Substitutions in a minibinder for GvpLGvpF

The target is the gas vesicle synthesis protein GvpLGvpF from the Chlorobium/Pelodictyon group.

Target sequence: MPLLIHALILRPEALGGLSSALQHIGDVTGAGPLELVAVKDAGAVAVPLEKVPSPPSQEELLRYADAVEQLAALATILPMRFGSTAASPEELLRMLSANRDPILAALERVEGRVEYSLRILAPGDDGAHPRDLEGSVPDALSGGGIQREYLRRKYQAHRQAEQLSREATELREELKLKLSALDPSMQFVLSDASAFLVDLSILIRRPAAAGLGPVFDLFGKEHPERPLMVTGPWPPYTFSSLTIQ

Starting minibinder, the first baseline: MKKKEIKFTIISSMSSSEALEVLKESGMDQRTPEEIIEKSREAAKEGDAELLGALLVLLHPVIFYINN

The two are predicted to dock like this:
Amino acid sequence: MPLLIHALILRPEALGGLSSALQHIGDVTGAGPLELVAVKDAGAVAVPLEKVPSPPSQEELLRYADAVEQLAALATILPMRFGSTAASPEELLRMLSANRDPILAALERVEGRVEYSLRILAPGDDGAHPRDLEGSVPDALSGGGIQREYLRRKYQAHRQAEQLSREATELREELKLKLSALDPSMQFVLSDASAFLVDLSILIRRPAAAGLGPVFDLFGKEHPERPLMVTGPWPPYTFSSLTIQ
Amino acid sequence: MKKKEIKFTIISSMSSSEALEVLKESGMDQRTPEEIIEKSREAAKEGDAELLGALLVLLHPVIFYINN
Repeated sequence: MPLLIHALILRPEALGGLSSALQHIGDVTGAGPLELVAVKDAGAVAVPLEKVPSPPSQEELLRYADAVEQLAALATILPMRFGSTAASPEELLRMLSANRDPILAALERVEGRVEYSLRILAPGDDGAHPRDLEGSVPDALSGGGIQREYLRRKYQAHRQAEQLSREATELREELKLKLSALDPSMQFVLSDASAFLVDLSILIRRPAAAGLGPVFDLFGKEHPERPLMVTGPWPPYTFSSLTIQ
Repeated sequence: MKKKEIKFTIISSMSSSEALEVLKESGMDQRTPEEIIEKSREAAKEGDAELLGALLVLLHPVIFYINN
């Protein structure tokens, strides 16, 4: 029977009461019967499932994420994005066995750490967006009032986008600098394809996370026009990259 | 003074389960990423920190990727 994988888990054999905790999480989240497939020092938590929704509904995604979040509260995990499957428990065991060392290395990289998302909204659509004006420039650049006004507006939209891009870079670098002081081992991932002006993920040691609030509050006072929006703690989704054979 | 200005920093520890309940109550189920972003701007302007927190859960990279 196929399995929908939720997480890879560090040292499941060292966790007391894991079987009961998996049953509880499966029941309260509606994820179904969470099962463990284990090798030495690592495992995978998965649900037997004949058919995986593709695409899943918003509610299905949030319930899956809820189950992963509850697993992260119990143990060091590598959370899986929805849709990671194995054809059978035997296949999942073979994957774990073949990839045990890189899985353990990834689990150890995130151990004792939590993810936060740091975002700044892009300005609204009160002005022209560069994408809205990226249609063809009229071939006739020889002017008339309408053609000149179209080109002037397109130029102004490009100037605004360039200014916002420079601002986004400066804000990201300021955040990275100030946050690195809290945790010298802090990791950062930038999302360049984001609809946000700034979309920065951080991985921080749990004890250092207590220092985040004062840093964020000071940043907000220094940049009142660009409210900082923070969510977390999260399972380390952004920091769980693996190379699997 | 109006509630529609968000403080300089918003920190939310809202879980995915809590976000689901807020989004159901607000009628935000099954929206496109573009609609979620625009609603996030509106919630920020209105100072609705609870709805904004839930919308930001939907825009978490894992959820955003799968919904598209």

All structures and binding effects here are predictions from modelled interfaces, not measurements.

Does predicted binding survive the binder substitution S16N intact?

Result: No, it weakens, and the baseline stays. In the binder's first helix, S16 rests against target L62, A65 and D66 and hydrogen-bonds to target E69. Asparagine may be too large for this niche, but the candidate cannot be placed reliably enough to tell.

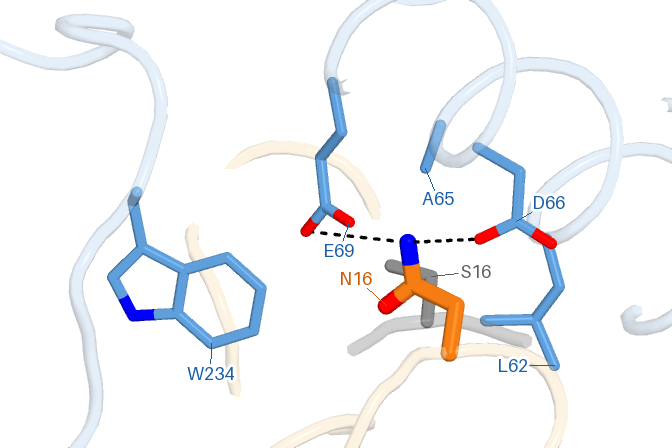
S16N, with the old side chain gray, the new one orange and target L62, A65, D66, E69 and W234 blue. Dashes in these pictures mark polar contacts in a single prediction; some don't hold up in repeat predictions, and the text doesn't count them.

How does A44K/L59M compare with the baseline in predicted affinity?

Result: It falls short and is dropped. In the binder's second helix, A44 grazes target L121, whereas lysine reaches target P227. In the third, methionine keeps leucine's contact with target F196 and its backbone hydrogen bond to target R119. These contacts do not explain the decline, and neither substitution can be blamed alone.

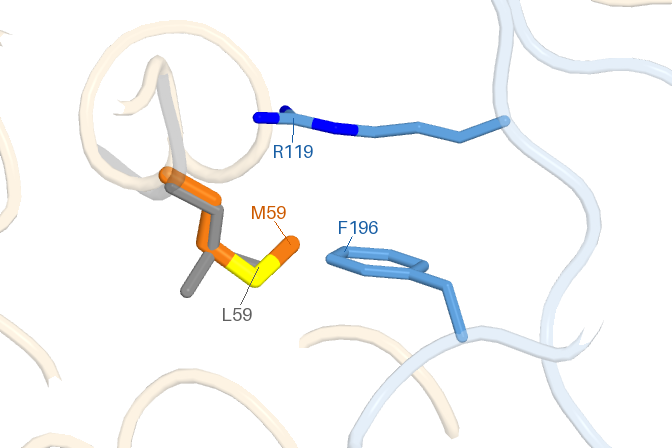
L59M beside target R119 and F196.

Is V57F/L58S predicted to be affinity-enhancing, affinity-reducing or neutral?

Result: Strongly affinity-reducing, so it is discarded. From the binder's third helix, V57 touches target W234, and L58 touches target Q58 and L62. The candidate has no dependable bound model. Phenylalanine may crowd the tryptophan, serine may give up useful nonpolar surface, or both.

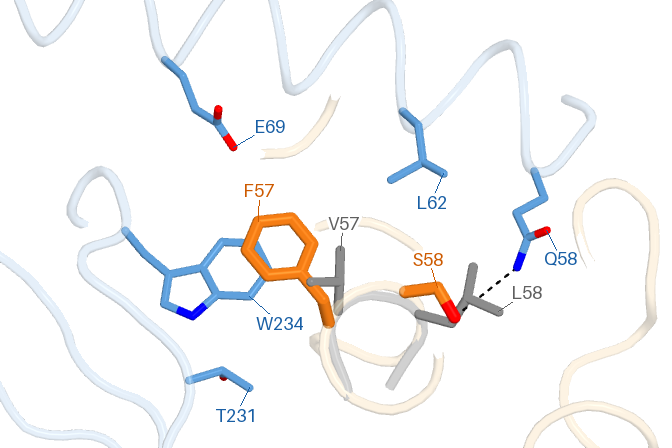
V57F/L58S among target Q58, L62, E69, T231 and W234.

If P61L is the only difference from the baseline, does predicted binding remain the same?

Result: No, it increases greatly, and this candidate becomes the baseline. The proline, in the binder's third helix, only brushes target S117 and R119. Leucine nestles among target L61, A65, W234 and Y237. The binder also shifts: its H60 replaces its L59 backbone in hydrogen-bonding to target R119, and its L23 meets target Q58. Leucine probably helps by filling a hydrophobic patch, and removing proline may steady the helix.

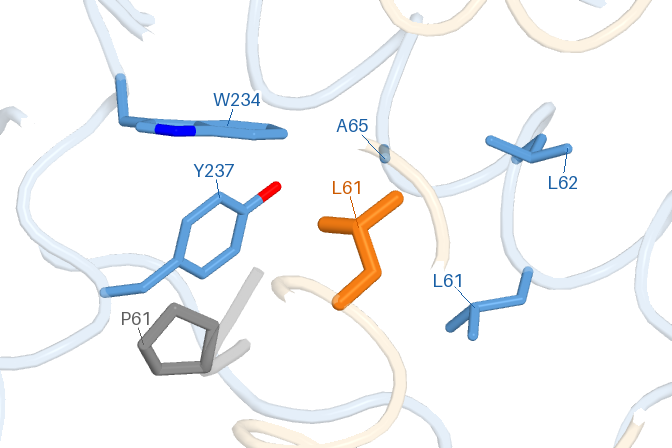
P61L, with the old binder laid onto the new pose, among target L61, L62, A65, W234 and Y237.

Does modelled binding hold up under S16M/L56I?

Result: No, it weakens sharply, and the pair is dropped. M16 reaches target W234 but forfeits serine's hydrogen bonds to target E69. In the binder's third helix, I56 touches target M229 and T231 just as leucine does. That points toward position 16, though the pair cannot settle it.

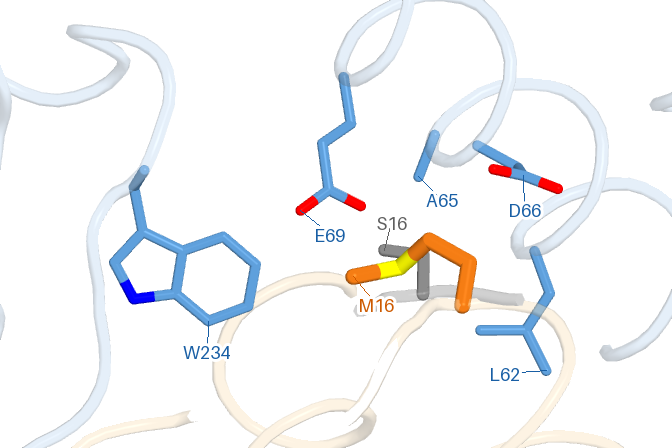
S16M beside target L62, A65, D66, E69 and W234.

How does the computed affinity of E5R/N68R compare with the baseline's?

Result: It falls short, so neither substitution is kept. Both lie in binder loops. Position 5 has no lasting target contact either way, while R68 stays against target R81 and adds a backbone hydrogen bond to it. Repulsion between the arginines could outweigh that bond, but the charge reversal at position 5 may also matter.

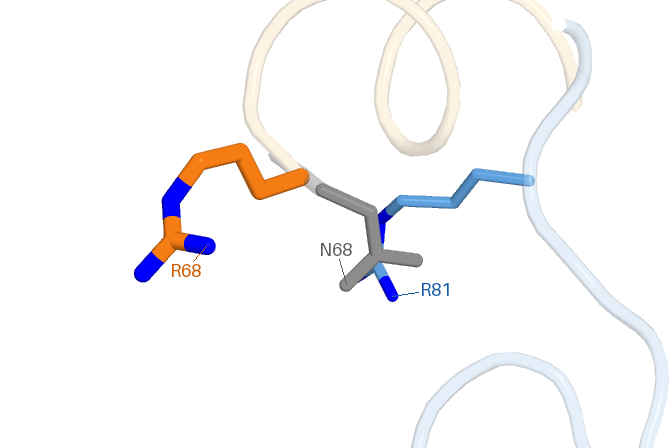
N68R beside target R81.

Is S12H expected to enhance affinity, reduce it or be neutral?

Result: Neutral, and the baseline stays. In the binder's strand, S12 pairs backbone to backbone with target V230 and G232. Histidine merely skims them, and binder I10 loses its backbone bonds to target L228 and V230. Why these losses cost so little is unclear.

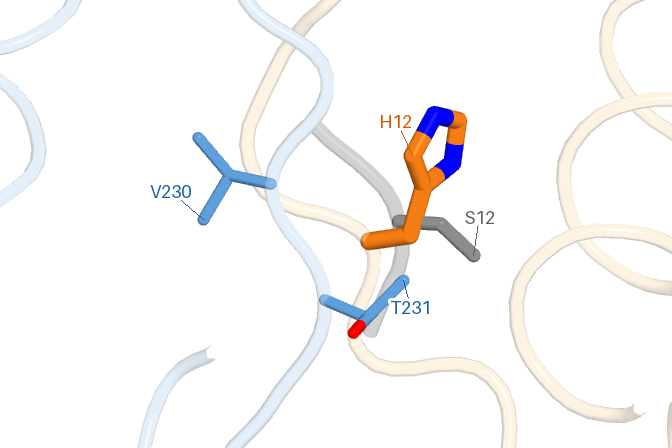
S12H beside target V230 and T231.

With N68Y as the only difference, does predicted binding remain the same?

Result: Yes, about the same, so asparagine stays. Either residue at the binder's tail lies against target R81, and the aromatic ring appears to add nothing useful.

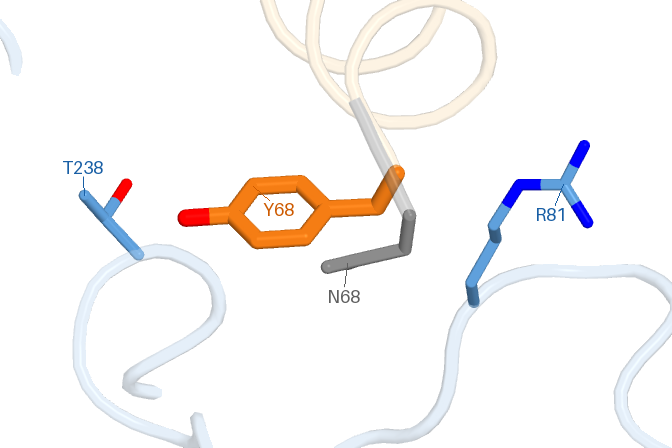
N68Y beside target R81 and T238.

Does predicted binding come through S16K intact?

Result: No, it weakens greatly, and serine stays. Lysine trades the hydrogen bonds to target E69 for a salt bridge, while binder L23 and L58 lose touch with target Q58 and L62, respectively. Together with the asparagine and methionine candidates, this suggests that a larger residue keeps the binder from seating closely, even when its charge is complementary.

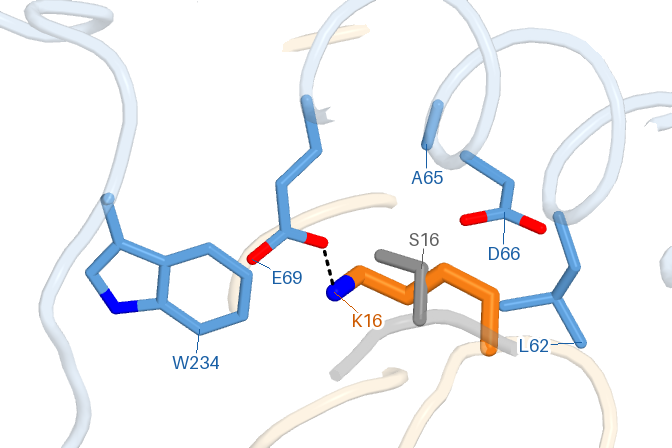
S16K among target L62, A65, D66, E69 and W234.

How does F8E measure up to the baseline in modelled affinity?

Result: It matches closely and is not adopted. Either side chain in this binder loop only grazes target P227 and L228, which suggests a peripheral position. Binder T9 loses its contacts with target F216 at no evident cost.

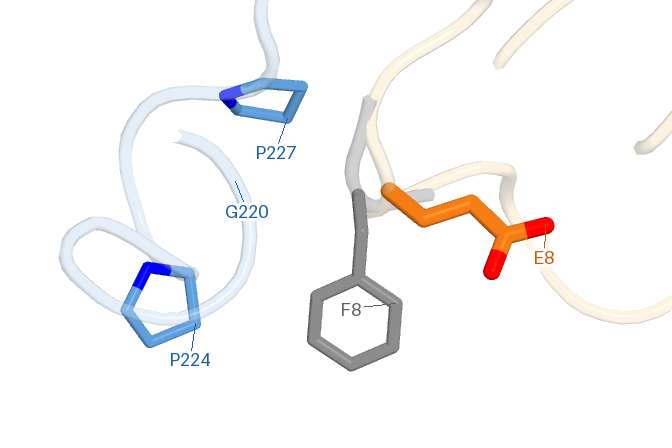
F8E near target G220, P224 and P227.

Is M28I computed to be affinity-enhancing, affinity-reducing or neutral?

Result: Affinity-enhancing, and it joins the baseline. In the loop after the binder's first helix, both residues hydrogen-bond through their backbone to target Q58, so the contacts do not explain the gain. Branched isoleucine may make the loop less flexible.

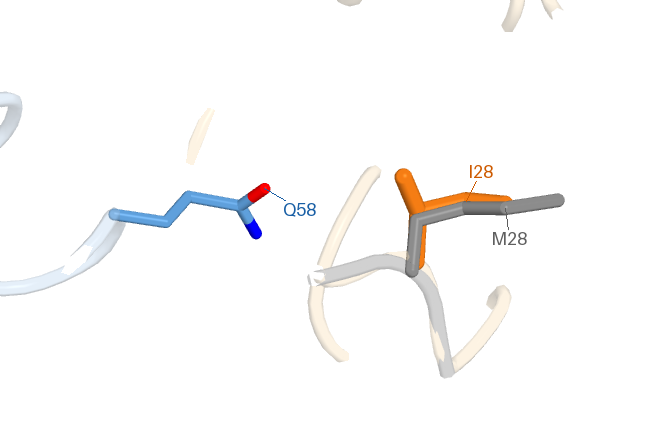
M28I beside target Q58.

If I11V is the sole change, does predicted binding stay the same?

Result: No, it decreases, and isoleucine stays. On the binder's strand, I11 touches target F216 and V230, but the shorter valine reaches only V230. Losing the aromatic partner is a plausible cause, although binder Y65 also changes partners and binder L58 leaves target L62.

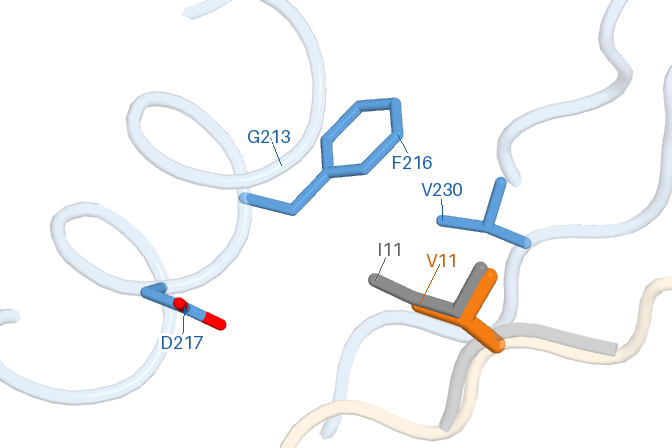
I11V among target G213, F216, D217 and V230.

Does computed binding survive I10F/Q30A intact?

Result: Yes, and it improves, so both substitutions enter the baseline. In the binder's strand, F10 retains the backbone pairing with target L228 and V230. In the loop after the first helix, A30 retains the backbone bond to target Q58. The unchanged contacts leave the gain unexplained, and neither substitution can take sole credit.

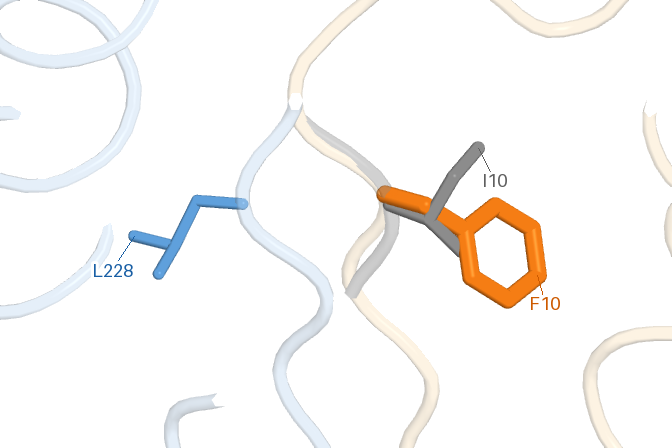
I10F beside target L228.

Where does R41S stand against the baseline in predicted affinity?

Result: It matches closely, and arginine stays. From the binder's second helix, R41 leans on target L121 and hydrogen-bonds to the backbone of target A122. Serine keeps neither contact, so they seem dispensable, or are offset by rearrangements such as binder F10 meeting target M229.

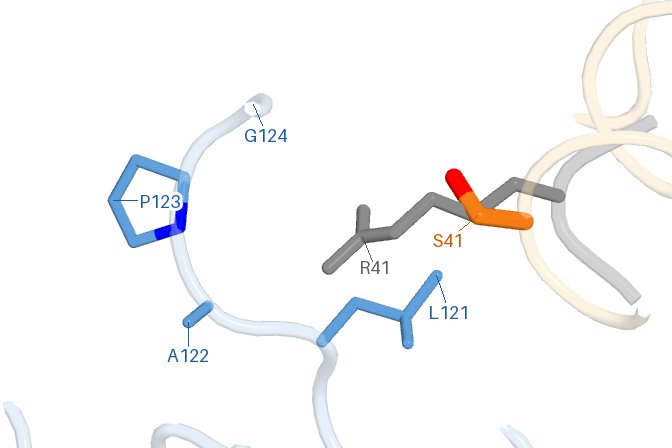
R41S near target L121, A122, P123 and G124.

Is the predicted effect of I11K on affinity enhancing, reducing or neutral?

Result: Neutral, leaving the baseline unchanged. Lysine preserves isoleucine's contacts with target F216 and V230 and adds a salt bridge to target D217, with no net benefit. Its long hydrocarbon stem probably supplies the reach that valine lacks.

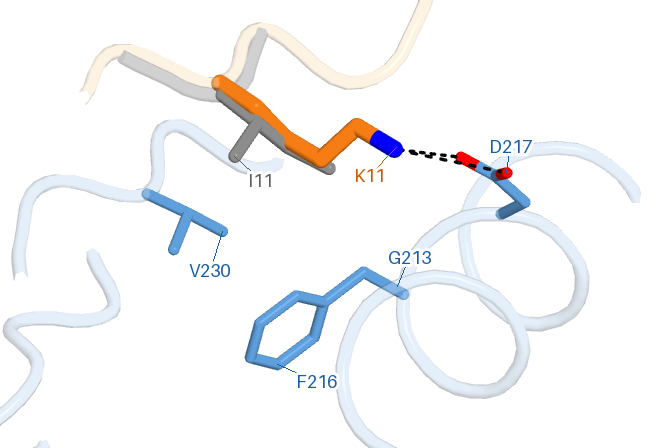
I11K among target G213, F216, D217 and V230.

If only S13T separates a candidate from the baseline, does modelled binding remain the same?

Result: Yes, roughly, and it is not carried forward. Just past the binder's strand, S13 brushes target G232 and P233. Threonine sits more firmly against P233, apparently too small a change to matter.

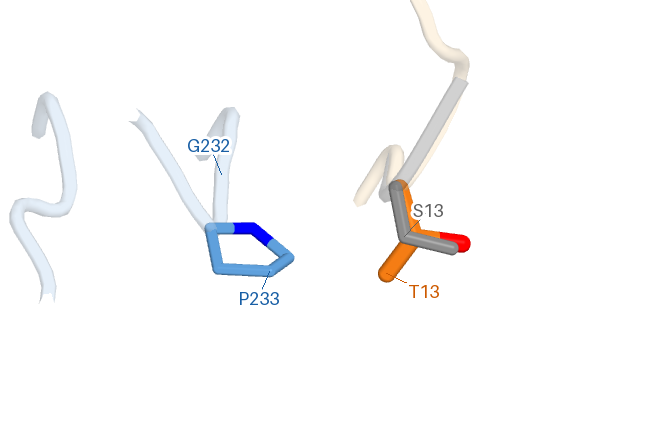
S13T beside target G232 and P233.

The best design overall carries I10F/M28I/Q30A/P61L and is predicted to bind far better than the start.

Final sequence: MKKKEIKFTFISSMSSSEALEVLKESGIDARTPEEIIEKSREAAKEGDAELLGALLVLLHLVIFYINN

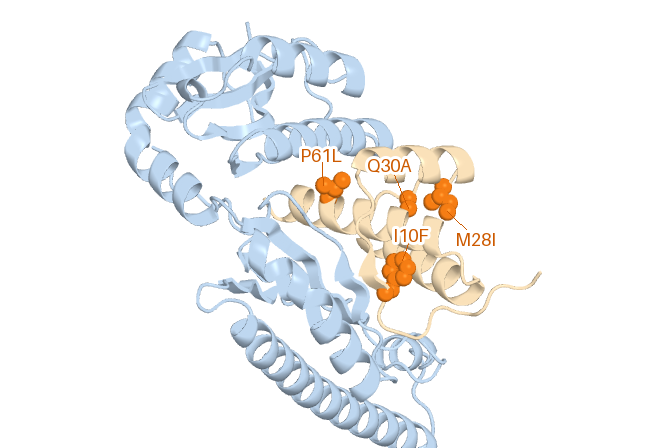
The final complex, with the target pale blue, the binder pale orange and side chains that differ from the start as orange spheres.

The predictions favor, above all, leucine rather than proline at binder position 61, facing the hydrophobic patch of target L61, A65, W234 and Y237. They also favor a small hydrogen-bonding serine at binder position 16, opposite target E69, and a side chain at binder position 11 long enough to reach target F216, such as isoleucine or lysine. Binder V57 and L58 are best kept as a nonpolar pair against target W234 and L62. Binder I28 and the F10/A30 combination help for less clear reasons, while positions 8, 12, 13 and 41 tolerate the substitutions tried, as 68 tolerates tyrosine.

In the binder, the predictions argue against enlarging position 16, even for a salt bridge, against shortening position 11, and against the combinations V57F/L58S, A44K/L59M and E5R/N68R.